A histidine on one helix of the terminase small subunit sat among alanines, methionines and lysines, with arginines nearby. A 69-residue minibinder was modelled against this surface.

Target: MPYQNFLREGAGSMAKTASNHSKAHMDNMNKKAAAAHKKQTIERIKAFLKQSEEYFDVQDRLEQAYSEAGLANAMRWTVQRLQGDYDYNDGREAEVVEAQVEAFEAGDEEIDDPRCVMSYYVRLAYQRIQEQIDTSPIYQEKGMVTRGIFLNKQKRLGGYQDKQETRQDISVNVTFGDGVDASDFK

Starting binder: SLEEIKELAAKSALNYINETGDHDVADPVRAYLKVYAEENPDASDFDADDISDEELAEFVREFKEEYGL

This is the structural model for those sequences.
């Protein structure tokens, strides 16, 4: 018995813990787990879309600023979780991301990489926060101008916004990273 | 047992990292543990939803240190 176990190859050395497991059975369980994870991720995307919109609507009604922490709290996530989902698309080509998002929006159940879709929508939520910083009267008050300049320099608010600011600079004619003077908004 | 849960979490995390390159393993590890418990009800007395993201990350970190990952 120990001699035969010693001769077995691959992960079979742990067969006692997972009794009666063949290589084919373990591969099937890994496939089931991968499918379950994809389905769970799709459900989390749907929840994010609903709950983030509710958060933004509440903040709009209360005339309160959006924030990274506020969004995370509305999701009942850590800020680190939200940032991790944001960062997932780092280095991914736009065409790859767009194809996954289009499949999700078409209602396809077979999304190759649902976390890519999650990251896309998380980045759009950050973009919405950035847009408020750039355009809302909330940031016209003295104390909030300094906060707006600081937030525009943050990686996830400024980094993604830097690509969008090339286009939004045309529409707003202001980049807060240029040392905007609070007196310009009085 | 705790050691069985740690071993399962580590195997799942390694498979996920190898397949995707993504090192953020809490969700996929939790999904694997749920499937495992469903497939092995007699061998599994844990509820994967009761294991926090911090606990899963700790299991994976310990595994990575043990295997030099």
């Amino acid at each position: 018995m120990p001699y035969q176990n010693f001769l077995r190859e691959g992960a079979g050395s742990m067969a006692k813990t997972a009794s009666n497991h063949s290589k084919a059975h373990m591969d099937n369980m890994n496939k089931k787990a991968a499918a379950a994870h994809k389905k769970q991720t799709i459900e989390r995307i749907k929840a994010f879309l609903k709950q983030s919109e509710e958060y933004f609507d509440v903040q709009d009604r209360l005339e309160q600023a959006y924030s990274e922490a506020g969004l995370a709290n509305a999701m009942r996530w850590t800020v680190q979780r939200l940032q991790g989902d944001y960062d997932y698309n780092d280095g991914r080509e736009a065409e790859v991301v767009e194809a996954q998002v289009e499949a999700f929006e078409a209602g396809d159940e077979e999304i190759d990489d649902p976390r890519c879709v999650m990251s896309y929508y998380v980045r759009l939520a950050y973009q919405r926060i950035q847009e408020q910083i750039d355009t809302s009267p909330i940031y016209q008050e003295k104390g909030m101008v300094t906060r707006g300049i600081f937030l525009n320099k943050q990686k996830r608010l400024g980094g993604y916004q830097d690509k969008q600011e090339t286009r939004q600079d045309i529409s707003v004619n202001v980049t807060f990273g240029d040392g905007v003077d609070a007196s310009d908004f009085k | 047992s705790l050691e069985e849960i740690k071993e399962l979490a580590a195997k799942s995390a390694l498979n996920y990292i190898n397949e995707t390159g993504d090192h953020d393993v809490a969700d996929p590890v939790r999904a694997y543990l749920k499937v495992y418990a469903e497939e092995n009800p007699d061998a599994s007395d844990f509820d994967a939803d009761d294991i926090s993201d911090e606990e899963l990350a700790e299991f994976v970190r310990e595994f990575k240190e043990e295997y030099g990952l």

All structures and binding changes were computed, and none was confirmed by measurement.

At the start, binder Y16, P28 and A31 surrounded that histidine, target H37. Binder Y32, V35 and Y36 covered the target's M29 to A33 stretch. Salt bridges joined binder D22 and D24 to target R115, binder D27 to target R44 and R81, and binder E39 to target K32.

## Round 1: P28H

Binder P28, in helix 2, rested against target H37. With P28H, predicted binding improved, and this variant became the running best.

H28 reached target A33 as well as H37. The binder shifted, bringing its L2 and I5 onto target F6, while its V35 left target A33. The larger ring probably covered more of the target helix than proline could.

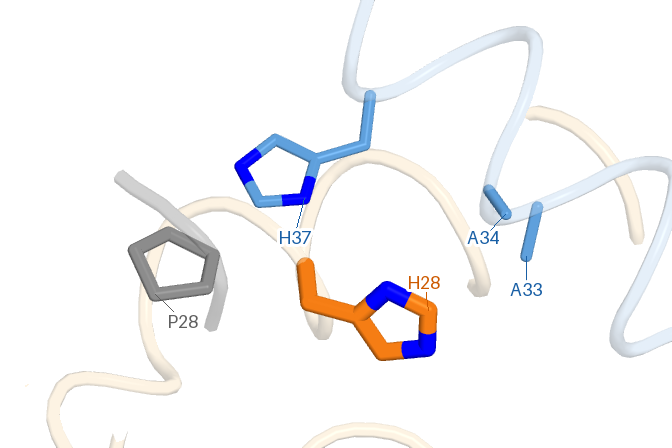
P28H with target A33, A34 and H37, showing the old side chain in gray, the new one in orange and target residues in blue. Each close-up shows one of several predicted models, with close polar atoms joined by dashes; the text follows the consensus of the predictions, so the two can differ.

## Round 2: I5V/D24S

Binder I5, in helix 1, touched target F6, and loop residue D24 formed a salt bridge with target R115. In the I5V/D24S variant, the modelled interaction was strengthened, and both mutations were carried forward.

V5 had no steady contact, and the binder's N-terminal contacts fell away. S24 hydrogen-bonded to target H37, binder Y16 gained target A34 and K38, and binder D22 packed against target R115. A small hydroxyl may have seated the binder better than a second acid beside R115, although this round could not separate the mutations.

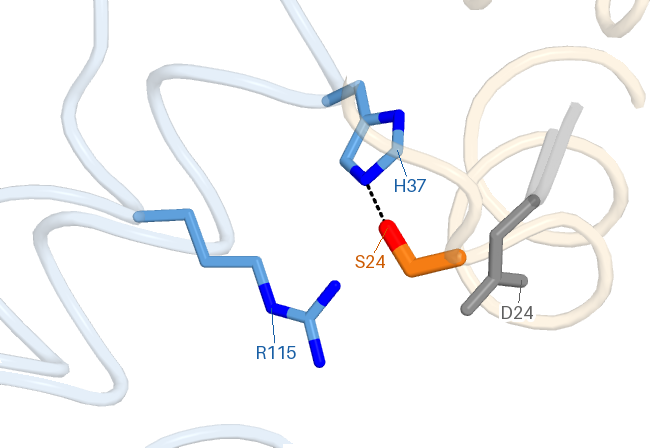
D24S with target H37 and R115.

## Round 3: L8M/D53E

Binder L8, in helix 1, lay against target M26, while D53, in helix 3, had no steady partner. For the L8M/D53E variant, the predicted strength of binding persisted, and the running best stayed as it was.

M8 still touched M26, and E53 remained unengaged. Either hydrophobic side chain appeared adequate beside the methionine.

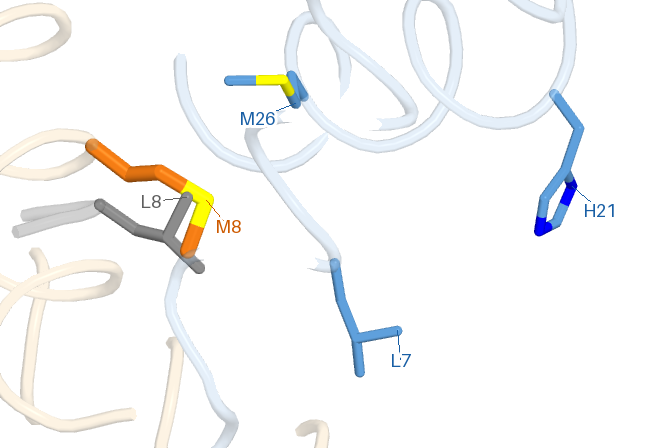
L8M with target L7, H21 and M26.

## Round 4: F46Y/K64A

Neither binder F46, in a loop, nor K64, in helix 3, contacted the target steadily. When F46Y/K64A was introduced, computed binding improved, giving a new running best.

Neither new residue engaged the target, but the pose moved and binder D53 gained a salt bridge to target R81. Any benefit was probably indirect, and could not be assigned to either mutation.

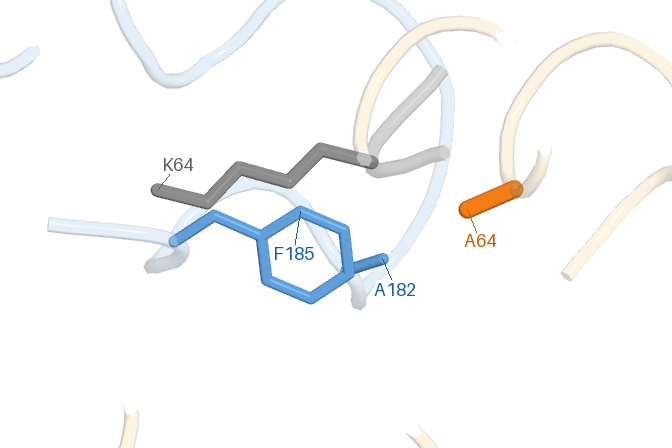
K64A with target A182 and F185, the old binder laid onto the new pose.

## Round 5: H28T/D42W

Binder H28 packed against target A33 and H37 and by now also hydrogen-bonded to H37. Loop residue D42 had no steady contact. With H28T/D42W, predicted binding suffered badly, and the pair was dropped.

T28 only grazed H37, and W42 found no partner. As the binder shifted, its S24 and D27 also lost H37, although its D22 gained a hydrogen bond there. Threonine was probably too short to replace the ring, but W42 may have contributed.

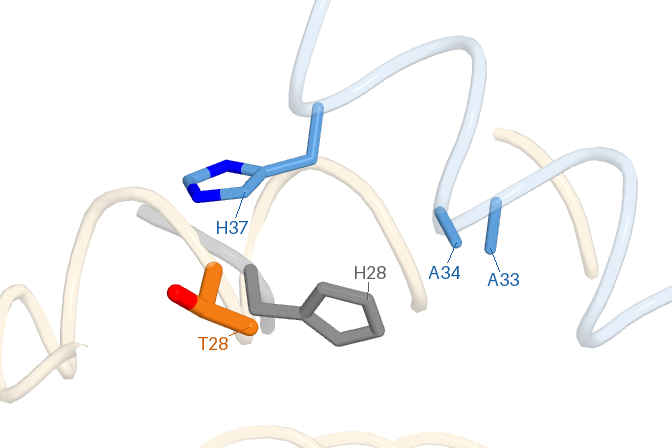
H28T with target A33, A34 and H37.

## Round 6: D53E

Binder D53 now held a salt bridge to target R81. In the D53E variant, the modelled interaction was weakened, so aspartate stayed.

E53 lost the bridge despite keeping the charge, and new contacts with target Y88 and M29 elsewhere did not compensate. The extra methylene probably misplaced the carboxylate. In round 3 there had been no bridge to lose, which may explain the difference.

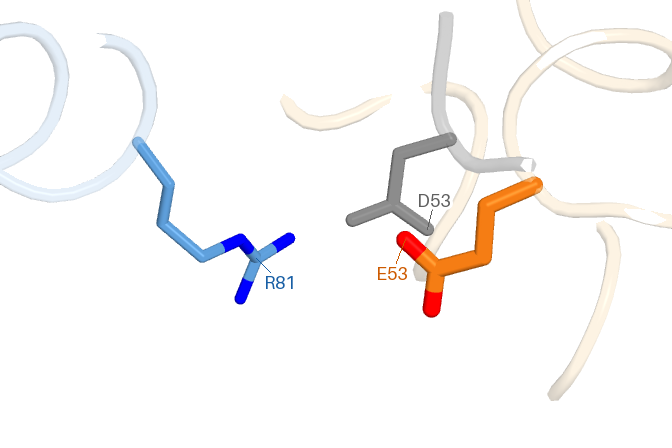
D53E with target R81.

## Round 7: H23N/D53E

Binder H23, in the loop before helix 2, leaned on target D184 and F185, and D53 paired with target R81. For the H23N/D53E variant, the predicted strength of binding shrank, and neither mutation was kept.

N23 hydrogen-bonded to target R115 instead, E53 lacked the bridge, and binder D22 came close to the like-charged target D113. Since D53E was unfavorable alone, the effect of H23N remained unclear.

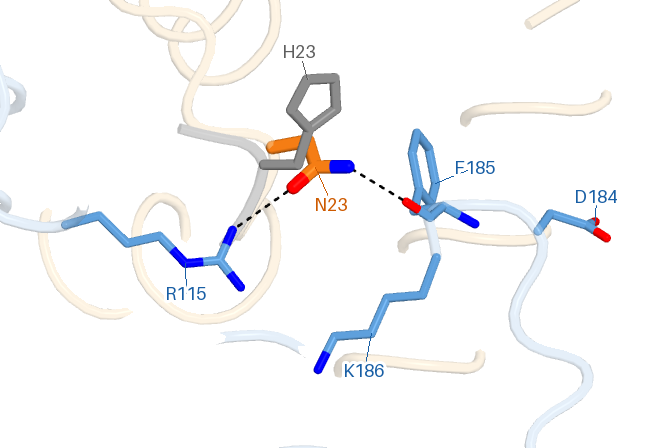
H23N with target R115, D184, F185 and K186.

## Round 8: A48P/D53E

Binder A48 sat in a loop without steady target contact, while D53 bridged to target R81. When A48P/D53E was introduced, computed binding weakened, and the running best stood.

Neither P48 nor E53 engaged the target. The missing bridge could account for the loss without any effect from proline.

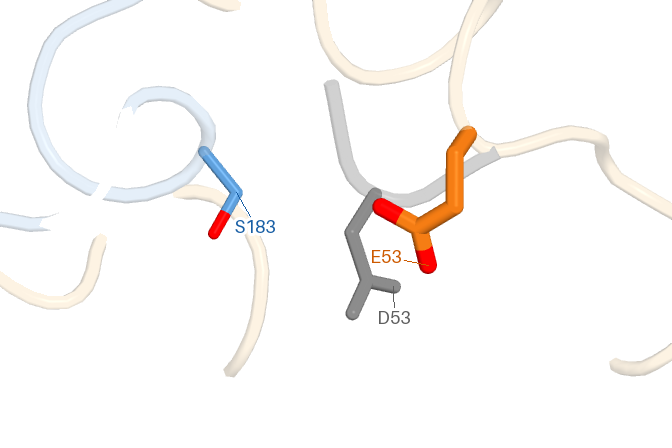
D53E with target S183, the old binder laid onto the new pose.

## Round 9: F63Y

Binder F63, in helix 3, had no steady target contact. With F63Y, predicted binding was essentially unaffected, and the mutation was not adopted.

The pose moved, but Y63 also stayed off the target, so its hydroxyl apparently added nothing to the interface.

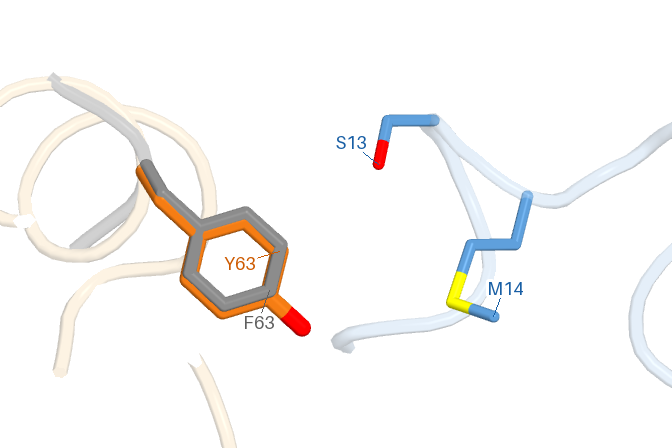
F63Y with target S13 and M14, the old binder laid onto the new pose.

## Round 10: H23P/S24D

Binder H23 touched target D184 and F185, and S24 hydrogen-bonded to target H37. In the H23P/S24D variant, the modelled interaction was greatly weakened, and both mutations were discarded.

P23 merely brushed target Y88 and R115, and D24 lay against R115 without a salt bridge. Binder Y16 lost target A34 and K38. The loop had given up both sets of contacts, and proline may also have restricted its backbone.

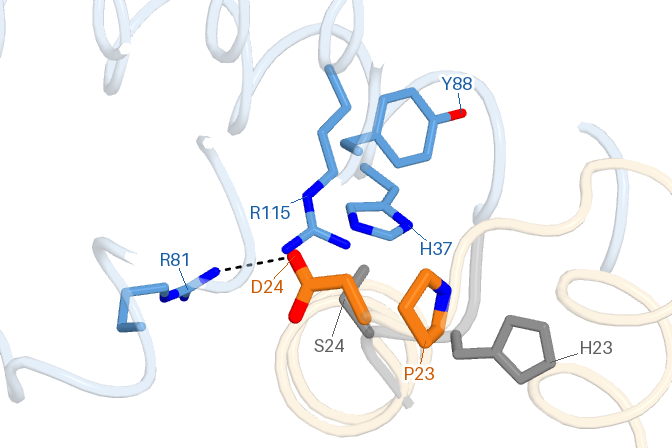
H23P/S24D with target H37, R81, Y88 and R115, the old binder laid onto the new pose.

## Round 11: Y16V/D53W

Binder Y16, in helix 1, spanned target A34, H37 and K38, and D53 paired with target R81. For the Y16V/D53W variant, the predicted strength of binding shrank sharply, and the running best was retained.

The complex could not be modelled reliably, so no new contacts could be assigned. Losing a broad aromatic surface and a charge pair together was a plausible cause.

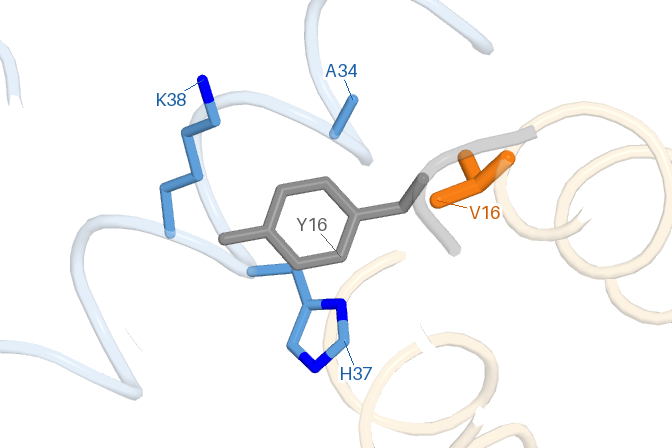
Y16V with target A34, H37 and K38.

## Round 12: E54L

Binder E54, in helix 3, had no steady partner on the target. When E54L was introduced, computed binding stayed about the same, and glutamate was kept.

L54 made no lasting contact in the shifted pose. Unlike its neighbor D53, this acid seemed dispensable.

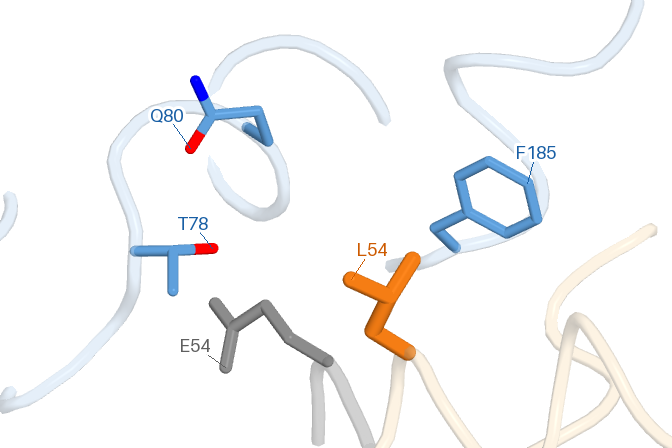
E54L with target T78, Q80 and F185.

## Round 13: I17W/R61W

Binder I17, in helix 1, and R61, in helix 3, both packed against target F185. With I17W/R61W, predicted binding suffered, and the pair was set aside.

The pose changed, and neither tryptophan held a target contact. One or both rings may have been too bulky to leave room for F185.

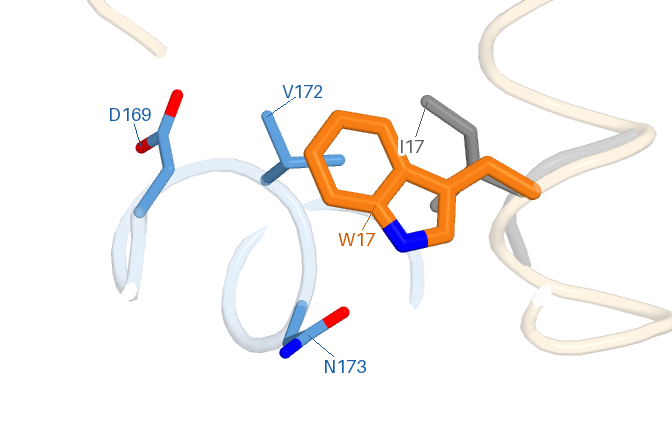
I17W with target D169, V172 and N173, the old binder laid onto the new pose.

## Round 14: S24D/H28P

Binder S24 and H28 both hydrogen-bonded to target H37, and H28 also covered target A33. In the S24D/H28P variant, the modelled interaction was weakened, so these starting residues were not restored.

D24 bridged to target R115, while P28 touched only H37. Binder Y16 lost target A34 and K38, and binder R30 approached the like-charged target R81. The salt bridge apparently could not replace the contacts around H37.

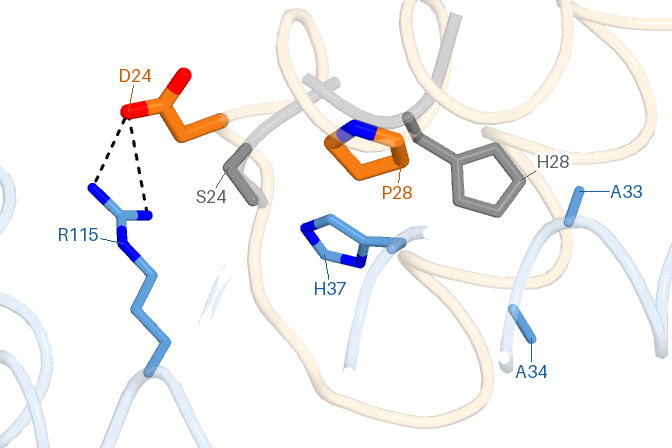
S24D/H28P with target A33, A34, H37 and R115.

## Round 15: V35E

Binder V35, in helix 2, packed against target M29 and K32. For the V35E variant, the predicted strength of binding shrank steeply, and valine stayed.

E35 touched target K32 and A36 but lost M29, and formed no salt bridge with the lysine. A carboxylate probably fitted poorly among the methionine, the alanines and the lysine's hydrocarbon stem.

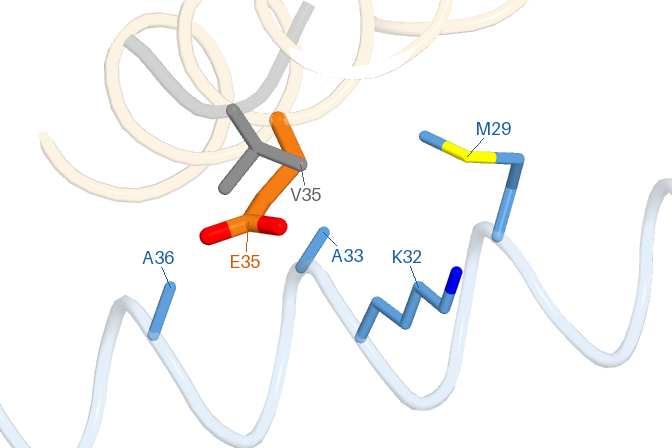
V35E with target M29, K32, A33 and A36.

## Round 16: S24D

Binder S24 hydrogen-bonded to target H37. When S24D was introduced alone, computed binding weakened, and serine was retained.

D24 regained its salt bridge to target R115, and the binder's N-terminus returned to target F6. However, binder Y16 again lost target A34 and K38, and binder D22 stopped packing against R115. This supported a role for serine in round 2, probably through the pose it allowed.

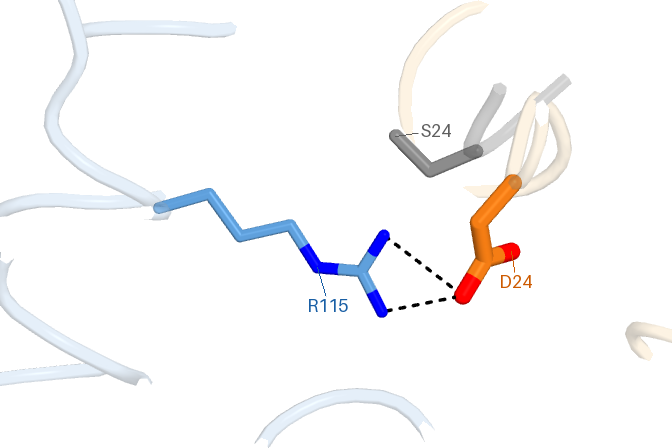
S24D with target R115, the old binder laid onto the new pose.

## What the target wanted

The best design came from round 4 and carried I5V/D24S/P28H/F46Y/K64A. It was predicted to bind far better than the start, with a confidently modelled interface.

Final binder: SLEEVKELAAKSALNYINETGDHSVADHVRAYLKVYAEENPDASDYDADDISDEELAEFVREFAEEYGL

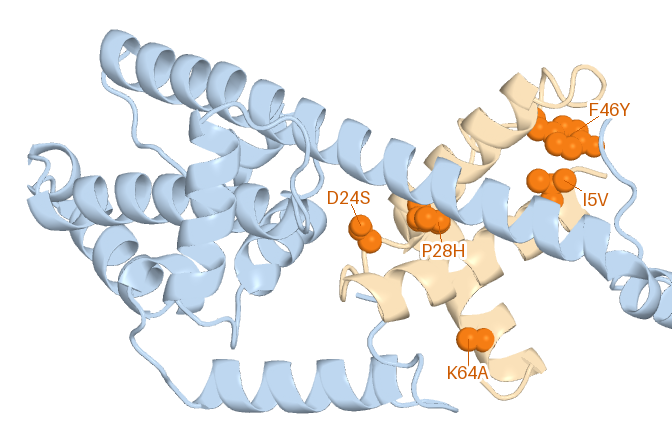
The whole final complex, with the target pale blue, the binder pale orange and side chains that differ from the start as orange spheres.

The predictions favored surrounding target H37 with a small hydroxyl at binder position 24, a histidine at 28 and an aromatic ring at 16. They favored a nonpolar V35, alongside binder Y32 and Y36, over target M29, and a short acid at binder 53 facing target R81. Binder D22, D27 and E39 supplied further salt bridges but were never varied. Binder I17, H23, V25, V60 and R61 gathered around target F185, though none was tested alone.

The predictions disfavored an acid at binder 24 or 35, even with a basic target residue nearby, and a longer acid at 53 once its bridge had formed. Paired tryptophans beside target F185 also fared poorly, as did combinations placing valine at binder 16, proline at 23 or threonine at 28.